Editing a minibinder against an Rrf2 family regulator

The target was a bacterial Rrf2 family transcriptional regulator.

Target sequence: MKLTRAGEYGIRGMLYLAMQPKDRVTLLSDISNTQNIPESYLSKIFQILTKAGLVRSHRGFKGGYTLGLPPEEITIKDIIEGIEGPIALNRCAMEESLCSEDTGCRIQDVWKDAQNAMVGVLAGTTLANLVEKSLSGGS

Starting binder sequence: MSEISFRQLDEDGGPIRVTARLIGDYLQLEFVDDDDEEDSFVLELRVTPAQRARFEEIFERARALQ

Computed backbone of the complex, before any changes:
């Protein structure tokens, strides 16, 4: 499962939605063209995001998508997990990864702390935060 | 510049390498598909001073173990 590209496209697509007027239903083709993402691939990603409740699909002649939640309630962790499944970094540490025995765990402690800190930043970063960065560069 | 890299567990799609770097007030996350290295994804996330200090500590510990 090649998810690096899918995660990128999901975040870029949702960030584009978050930068649109709140009531504007955005066509998938508009996202595809502005973000340079193949439309069929983007369609598959947005079906997944719809199932996760992160976007809402709209029917009719003007079919398209809106965010499923306010952008201040959607974290980057939510988007990545919706597309790629749970961030498996913690699961790796519990299986047959570097966590063999407690006596050799100094490296594993460092990697575990890094994983937790990274997930913490992702869980603490919302689409609204990214919109602010895009518009102002840090006003 | 400080960074660490790790791999996600392989689940039939091939491993993804993730590199975390501090650049100013941002944590840069680079996701690289090992099967297609030109297809990378870069995410820049603002961190608080406390988060930045935490990553600096973690990167120092990681560097000391190499």
């Amino acid at each position: 499962m090649k998810l690096t590209r899918a995660g990128e496209y999901g975040i870029r697509g949702m960030l584009y939605l978050a930068m649109q007027p709140k009531d504007r239903v955005t066509l998938l083709s508009d996202i595809s063209n502005t973000q340079n993402i193949p439309e069929s691939y983007l369609s598959k990603i947005f079906q997944i995001l719809t199932k996760a409740g992160l976007v809402r699909s709209h029917r009719g002649f003007k079919g398209g998508y809106t965010l499923g939640l306010p952008p201040e309630e959607i974290t980057i962790k939510d988007i990545i997990e919706g597309i790629e499944g749970p961030i498996a970094l913690n699961r790796c540490a519990m299986e047959e990864s570097l966590c063999s025995e407690d006596t050799g765990c100094r490296i594993q402690d460092v990697w575990k702390d890094a994983q937790n800190a990274m997930v913490g930043v992702l869980a603490g970063t919302t689409l609204a935060n990214l919109v602010e960065k895009s518009l102002s560069g840090g006003s | 510049m400080s960074e660490i890299s790790f791999r996600q567990l392989d689940e039939d799609g091939g491993p993804i390498r993730v590199t975390a770097r501090l650049i100013g007030d941002y944590l840069q996350l680079e996701f690289v598909d090992d099967d297609d290295e030109e297809d990378s994804f870069v995410l820049e996330l603002r961190v608080t001073p406390a988060q930045r200090a935490r990553f600096e500590e973690i990167f120092e510990r990681a560097r000391a173990l190499q």

Every structure and binding effect described here was predicted by computation, not measured.

Round 1 applied Gly14Pro and Phe55Leu to the starting binder, the first template. Gly14, in a loop, had no steady contact, while helical Phe55 rested on the target's Ala117, Met118 and Val121. With these edits, the binder was predicted to bind just as before, so the template stayed. Pro14 grazed target Arg5. Leu55 kept only Ala117, but binder Leu27 reached Met118, perhaps making up part of the loss.

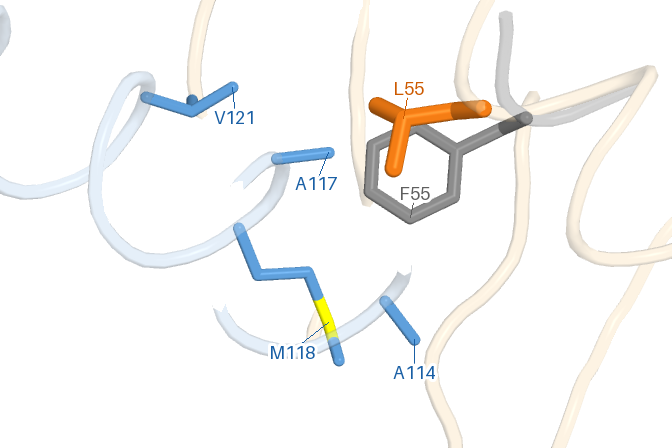
Phe55Leu beside target Ala117, Met118 and Val121, with the old side chain gray, the new one orange and target residues blue. Throughout, dashed lines are the polar contacts of just the one model drawn; the text follows the consensus of the predictions, so the two can differ.

Round 2 tried Phe6Leu and Gln8Phe in the first strand. Phe6 had packed against target Trp111 and Met118, and Gln8 had brushed target Ala88. The computed verdict was an equivalent binder, and neither edit was kept. Leu6 retained both partners and added target Ala114 and Gln115, while Phe8 met target Ile87. Leucine apparently could cover this hydrophobic patch without a ring.

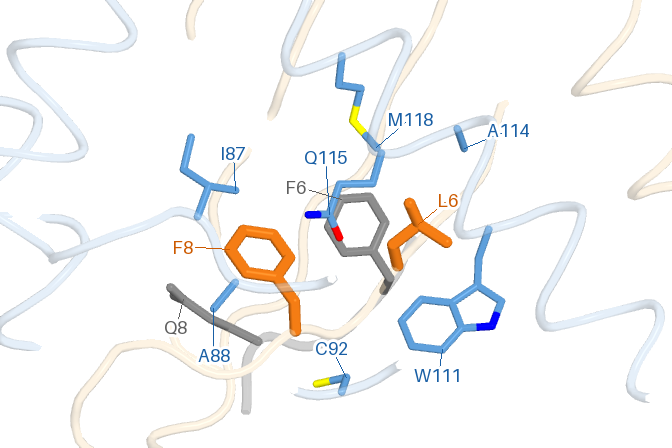
Phe6Leu and Gln8Phe near target Ile87, Trp111 and Met118.

In round 3 the binder was changed by Leu9Val and Ile16Gln. Leu9, in a loop, had no lasting contact, and Ile16, in the second strand, only skimmed target Leu3 and Thr4. What followed for predicted binding was enhancement, and this variant became the template. Val9 lightly touched target Arg91, and Gln16 hydrogen-bonded to the backbone of target Leu3. An amide can satisfy an exposed backbone group as isoleucine cannot, a plausible source of the gain, though neither edit was tested alone.

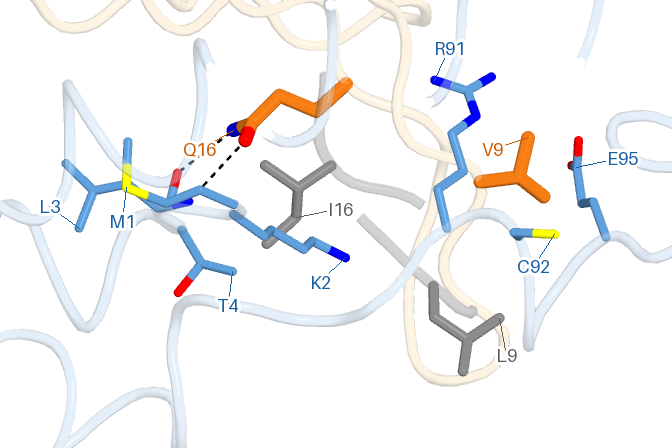
Ile16Gln and Leu9Val near target Lys2, Leu3 and Arg91.

Round 4 put Ile58Arg and Leu65Tyr into the helix. Ile58 had lain against target Asp113 and Ala114, and Leu65 against target Arg106 and Ile107. The pair was predicted to be detrimental relative to the template and was dropped. Arg58 formed a salt bridge with Asp113, but binder Arg54 lost its own, and Tyr65 held only Ile107. The new arginine probably just displaced an existing partner of that aspartate.

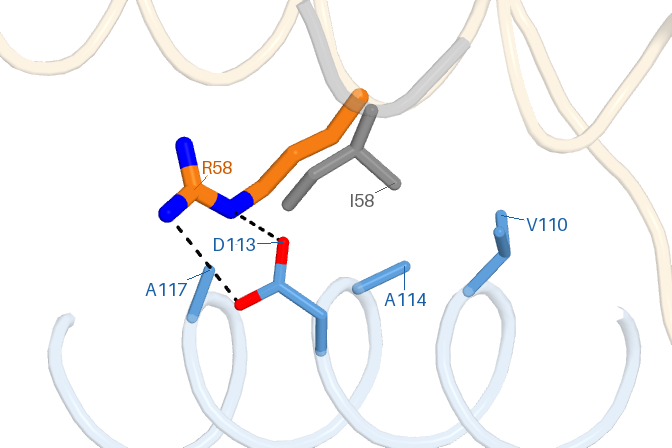
Ile58Arg beside target Asp113 and Ala114.

Round 5 combined Phe55Val and Leu65Phe. Phe55 had covered target Ala117, Met118 and Val121, and Leu65 target Arg106 and Ile107. With these edits, the binder was expected to bind less avidly, and the template stood. Phe65 preserved both contacts, whereas Val55 had no steady partner, and binder Gln16 lost its hydrogen bond. Valine, short and poorly suited to helices, was the likelier culprit.

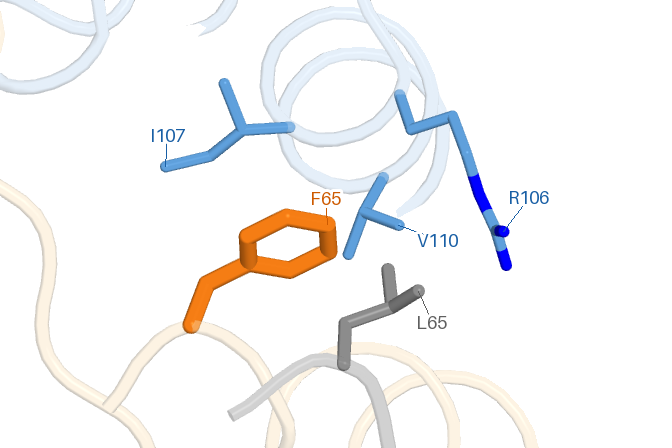
Leu65Phe near target Arg106 and Ile107, with the old binder laid onto the new pose.

Round 6 introduced Gln8Ile and Leu29Ala. In this template Gln8 packed against target Met1 and hydrogen-bonded to its backbone, while Leu29, in the third strand, touched target Met118. The modelled verdict was an impaired binder, which was set aside. Ile8 contacted target Met1 and Gln115 without the hydrogen bond. Ala29 still reached Met118, but binder Phe6 no longer did. Either the missing bond or thinner packing around the methionine could have been responsible.

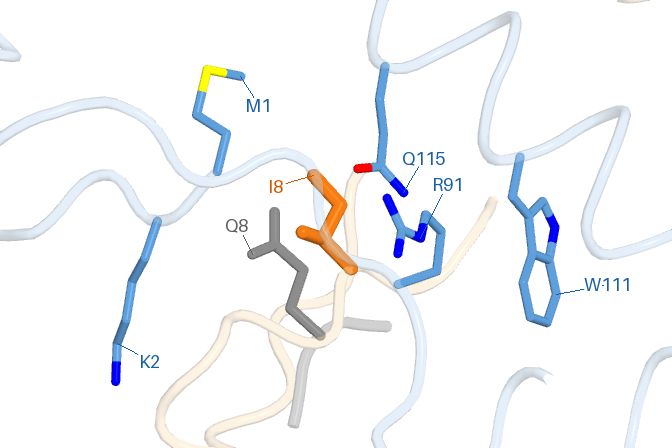
Gln8Ile near target Met1 and Gln115.

In round 7 the edits were Arg46Asp and Phe55Tyr. Arg46, in the fourth strand, had grazed target Val121, which Phe55 covered along with Ala117 and Met118. The predicted consequence was impairment, so both were discarded. Asp46 only brushed target Val121 and Thr125. Tyr55 hydrogen-bonded to the backbone of target Ala114 and Met118 but kept its packing only with Ala117. A hydroxyl may have been a poor exchange for nonpolar contact, although the charge reversal at 46 could also have mattered.

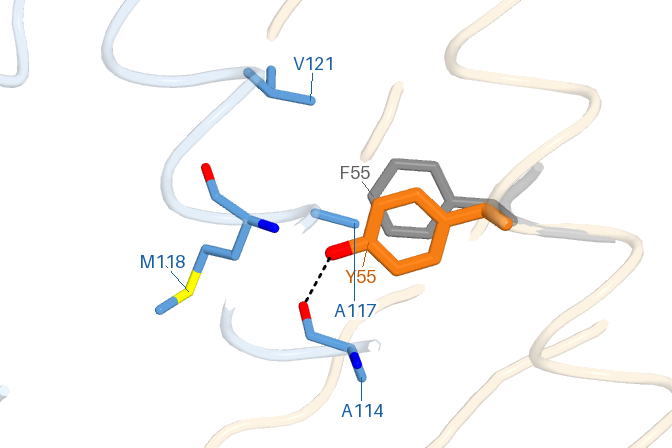
Phe55Tyr among target Ala114, Ala117, Met118 and Val121.

Round 8 tested Ser2Arg and Phe41Met. Ser2 had no regular partner, and Phe41, in the fourth strand, leaned on target Leu3 and Glu8. The edits were predicted to be neutral and were not adopted. Arg2 found no partner either, while Met41 kept both contacts and added target Thr4, suggesting that a flexible hydrophobic chain could replace the ring.

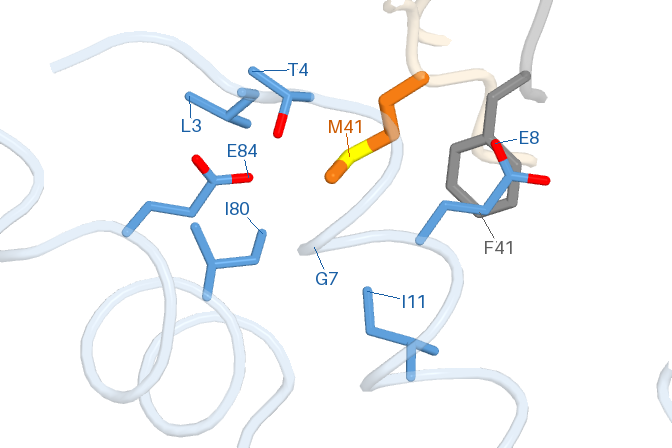
Phe41Met beside target Leu3, Thr4 and Glu8.

Round 9 brought Val42Asn and Glu44Met to the same strand. Val42 had no stable contact, and Glu44 formed a salt bridge with target Lys133. With these edits, the binder was predicted to bind more avidly, and it became the template. The backbones of Asn42 and Met44 hydrogen-bonded to target Glu8 and Lys133, respectively. Binder Asp39 traded its salt bridge with target Arg5 for a bond to that residue's backbone, which binder Ser40 also joined. The gain may have come from better seating of the whole strand edge.

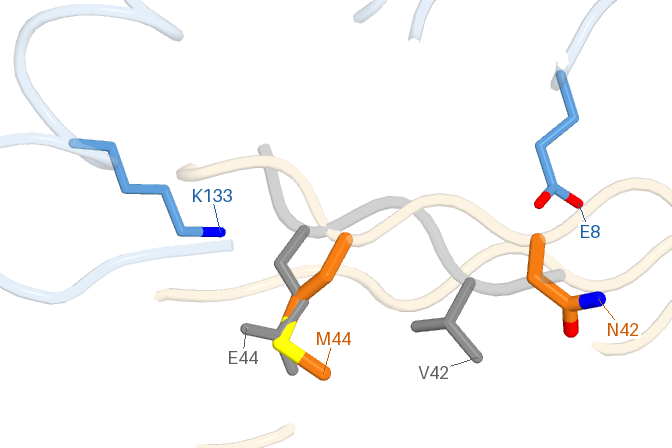
Glu44Met and Val42Asn near target Glu8 and Lys133.

Round 10 made Tyr26Phe and Asp39Gln. Tyr26, in the third strand, had skimmed target Lys133, and Asp39, in a loop, had bonded to the backbone of target Arg5. The computed verdict was an equivalent binder, leaving the template in place. Phe26 had no steady contact, and Gln39 merely brushed target Arg5 and Tyr41. Neither original contact seemed essential.

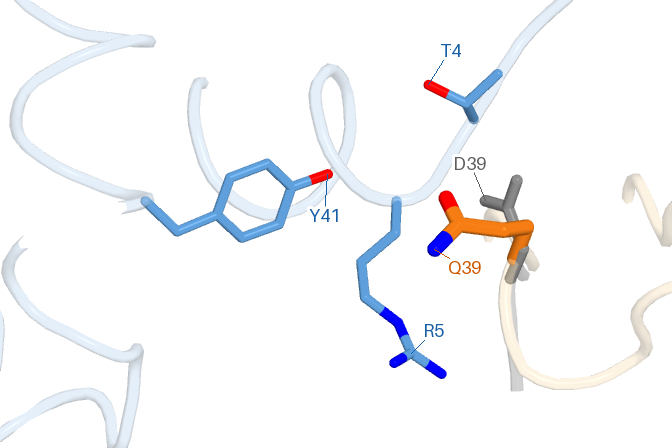
Asp39Gln near target Thr4, Arg5 and Tyr41.

In round 11 the same positions received Tyr26Asp and Asp39Asn, again replacing a light touch on target Lys133 and a bond to the target Arg5 backbone. No net effect on binding was predicted, and the template was retained. Asn39 kept the bond and packed against target Thr4. Asp26 made a salt bridge with Lys133, but binder Arg46 now sat near that lysine, and their repulsion may have offset it.

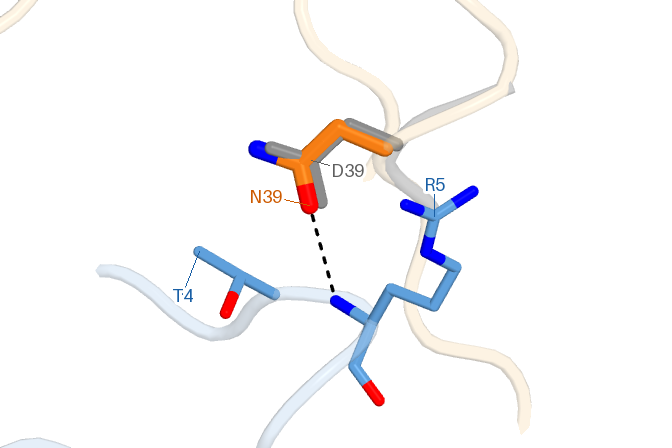
Asp39Asn beside target Thr4 and Arg5.

Round 12 paired Gln16Lys with Arg54Trp. Gln16 had packed against target Lys2 and bonded to the Leu3 backbone, while helical Arg54 had a salt bridge with target Asp113. The pair was predicted to be strongly detrimental and was rejected. Lys16 made no steady contact, Trp54 lay on target Asn116 and Ala117, and binder Gln8 and Phe31 let go of target Met1. Lysine may have been repelled by Lys2, and tryptophan could not replace the salt bridge, but their shares of the damage were unresolved.

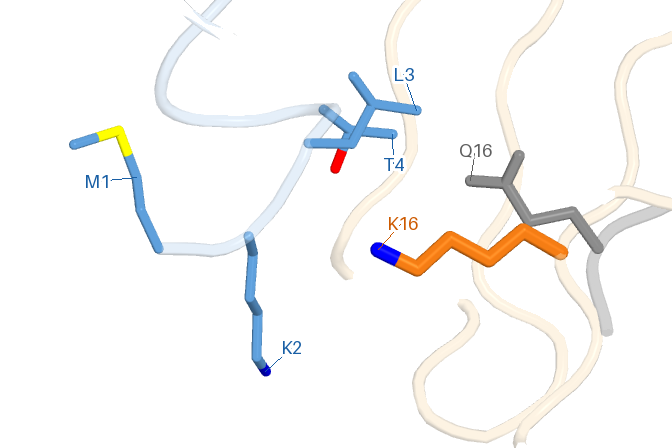
Gln16Lys near target Met1, Lys2 and Leu3.

Round 13 examined Asp10Ser and Gln51His. Asp10, in a loop, had grazed target Lys2 and Asn90, and helical Gln51 had rested on target Val121. With these edits, the binder was expected to bind much as before, so the template was unchanged. Ser10 brushed target Arg91 and His51 kept Val121, consistent with both being tolerant positions at the rim.

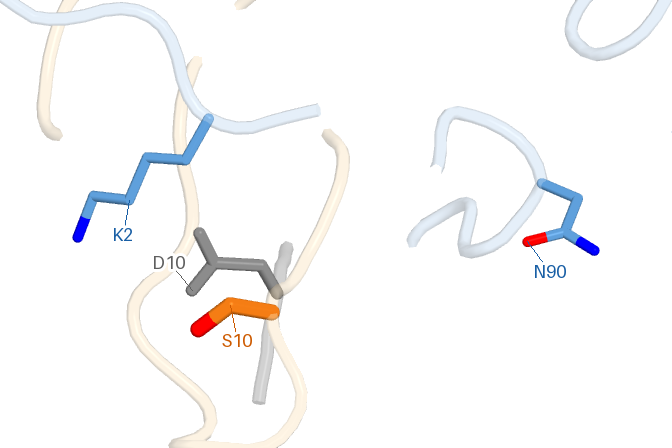
Asp10Ser near target Lys2 and Asn90.

Round 14 used Phe55Ile and Ile58Ser. Together the old residues had covered target Asp113, Ala114, Ala117, Met118 and Val121. The modelled verdict was a severely impaired binder, which was not kept. Ile55 held only Ala117. Ser58 still touched Asp113 and Ala114, but binder contacts with target Met1 were lost. Leucine at 55 had kept equally little without a penalty, so lost contact there was not the whole explanation. Isoleucine's branching near the backbone, or the small polar serine, may have unsettled the helix packing.

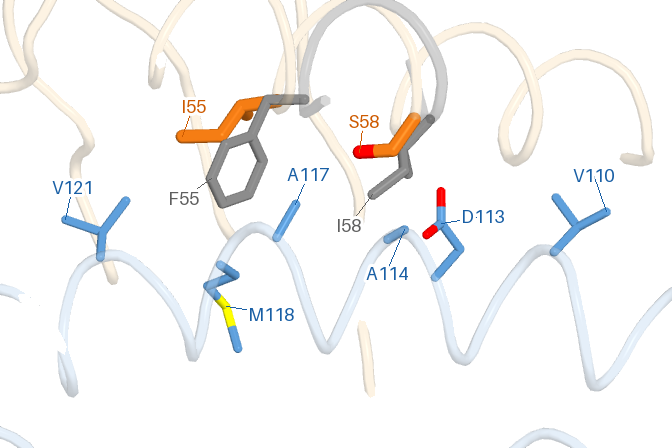
Ile58Ser and Phe55Ile facing target Asp113, Ala114, Ala117, Met118 and Val121.

In round 15 the binder was changed by Asp39Asn and Asn42Gly. Asp39 had bonded to the target Arg5 backbone, and the backbone of Asn42 to target Glu8. Predicted binding showed no net change, and the template remained. Both bonds survived, and Asn39 again met target Thr4. Since glycine sufficed, position 42 appeared to work through its main chain.

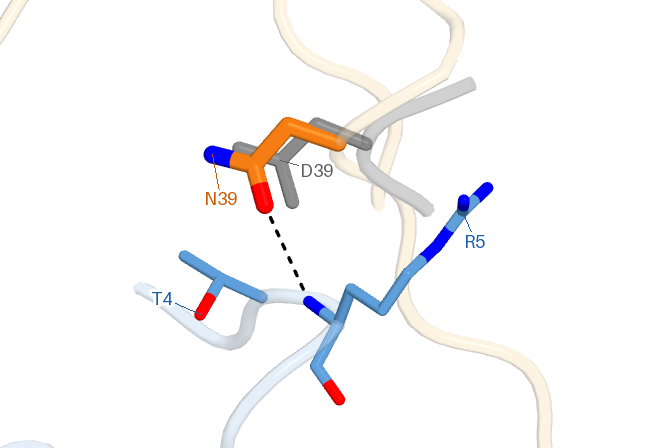
Asp39Asn next to target Thr4 and Arg5.

Round 16 tried Gln16Trp and Val47Glu. Gln16 had engaged target Lys2 and the Leu3 backbone, and Val47, in a loop, had packed against target Val121. The edits were predicted to be highly detrimental and were abandoned. Trp16 lay on Leu3 without the hydrogen bond, Glu47 had no steady contact, and the binder shifted, losing bonds to target Met1 and Arg5. Bulk at 16 or charge beside a hydrophobic patch could each have dislodged it.

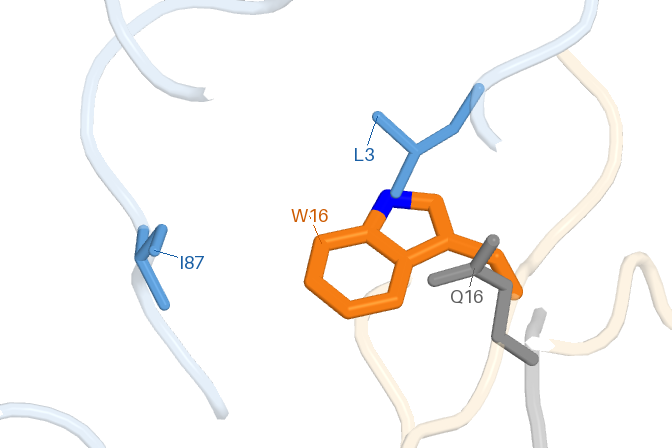
Gln16Trp near target Leu3 and Ile87, with the old binder laid onto the new pose.

The best design overall was the round 9 template, carrying Leu9Val, Ile16Gln, Val42Asn and Glu44Met. Its modelled interface was confident, and it was predicted to bind far better than the starting binder.

Final binder sequence: MSEISFRQVDEDGGPQRVTARLIGDYLQLEFVDDDDEEDSFNLMLRVTPAQRARFEEIFERARALQ

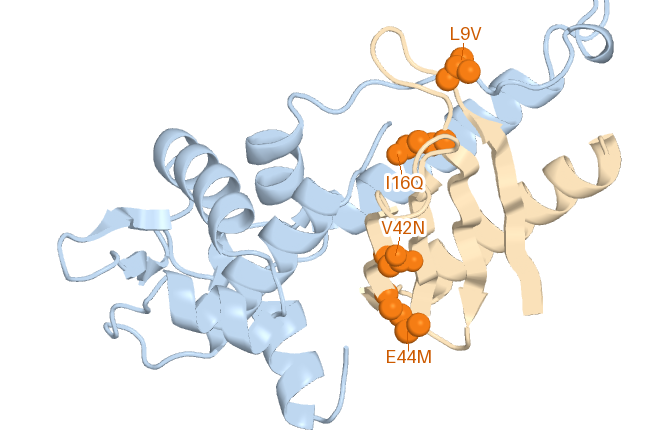
The whole final complex, with the target pale blue, the binder pale orange and side chains that differ from the start as orange spheres.

The predictions favored hydrophobic cover for the target helix bearing Trp111, Ala114, Ala117, Met118 and Val121. That meant phenylalanine or leucine at binder positions 6 and 55, supported by Leu27, Leu29, Val47 and Ile58. Binder Arg54 and Arg61 paired with target Asp113, and Leu65 rested on target Arg106 and Ile107. Around the target's N-terminus, the models favored glutamine at binder position 16 and, alongside it, at 8 to bond with exposed backbone, plus phenylalanine or methionine at 41. The binder's main chain supplied further hydrogen bonds at 9, 40, 42 and 44, while positions 2, 10, 26, 39 and 51 tolerated the changes tried.

With the caution that edits came in pairs, the predictions argued against valine, isoleucine or tyrosine at binder position 55, lysine or tryptophan at 16, and removing Arg54. They also disfavored shrinking Leu29 or Ile58, placing charge at 47 or 58, and putting an aromatic ring at 65.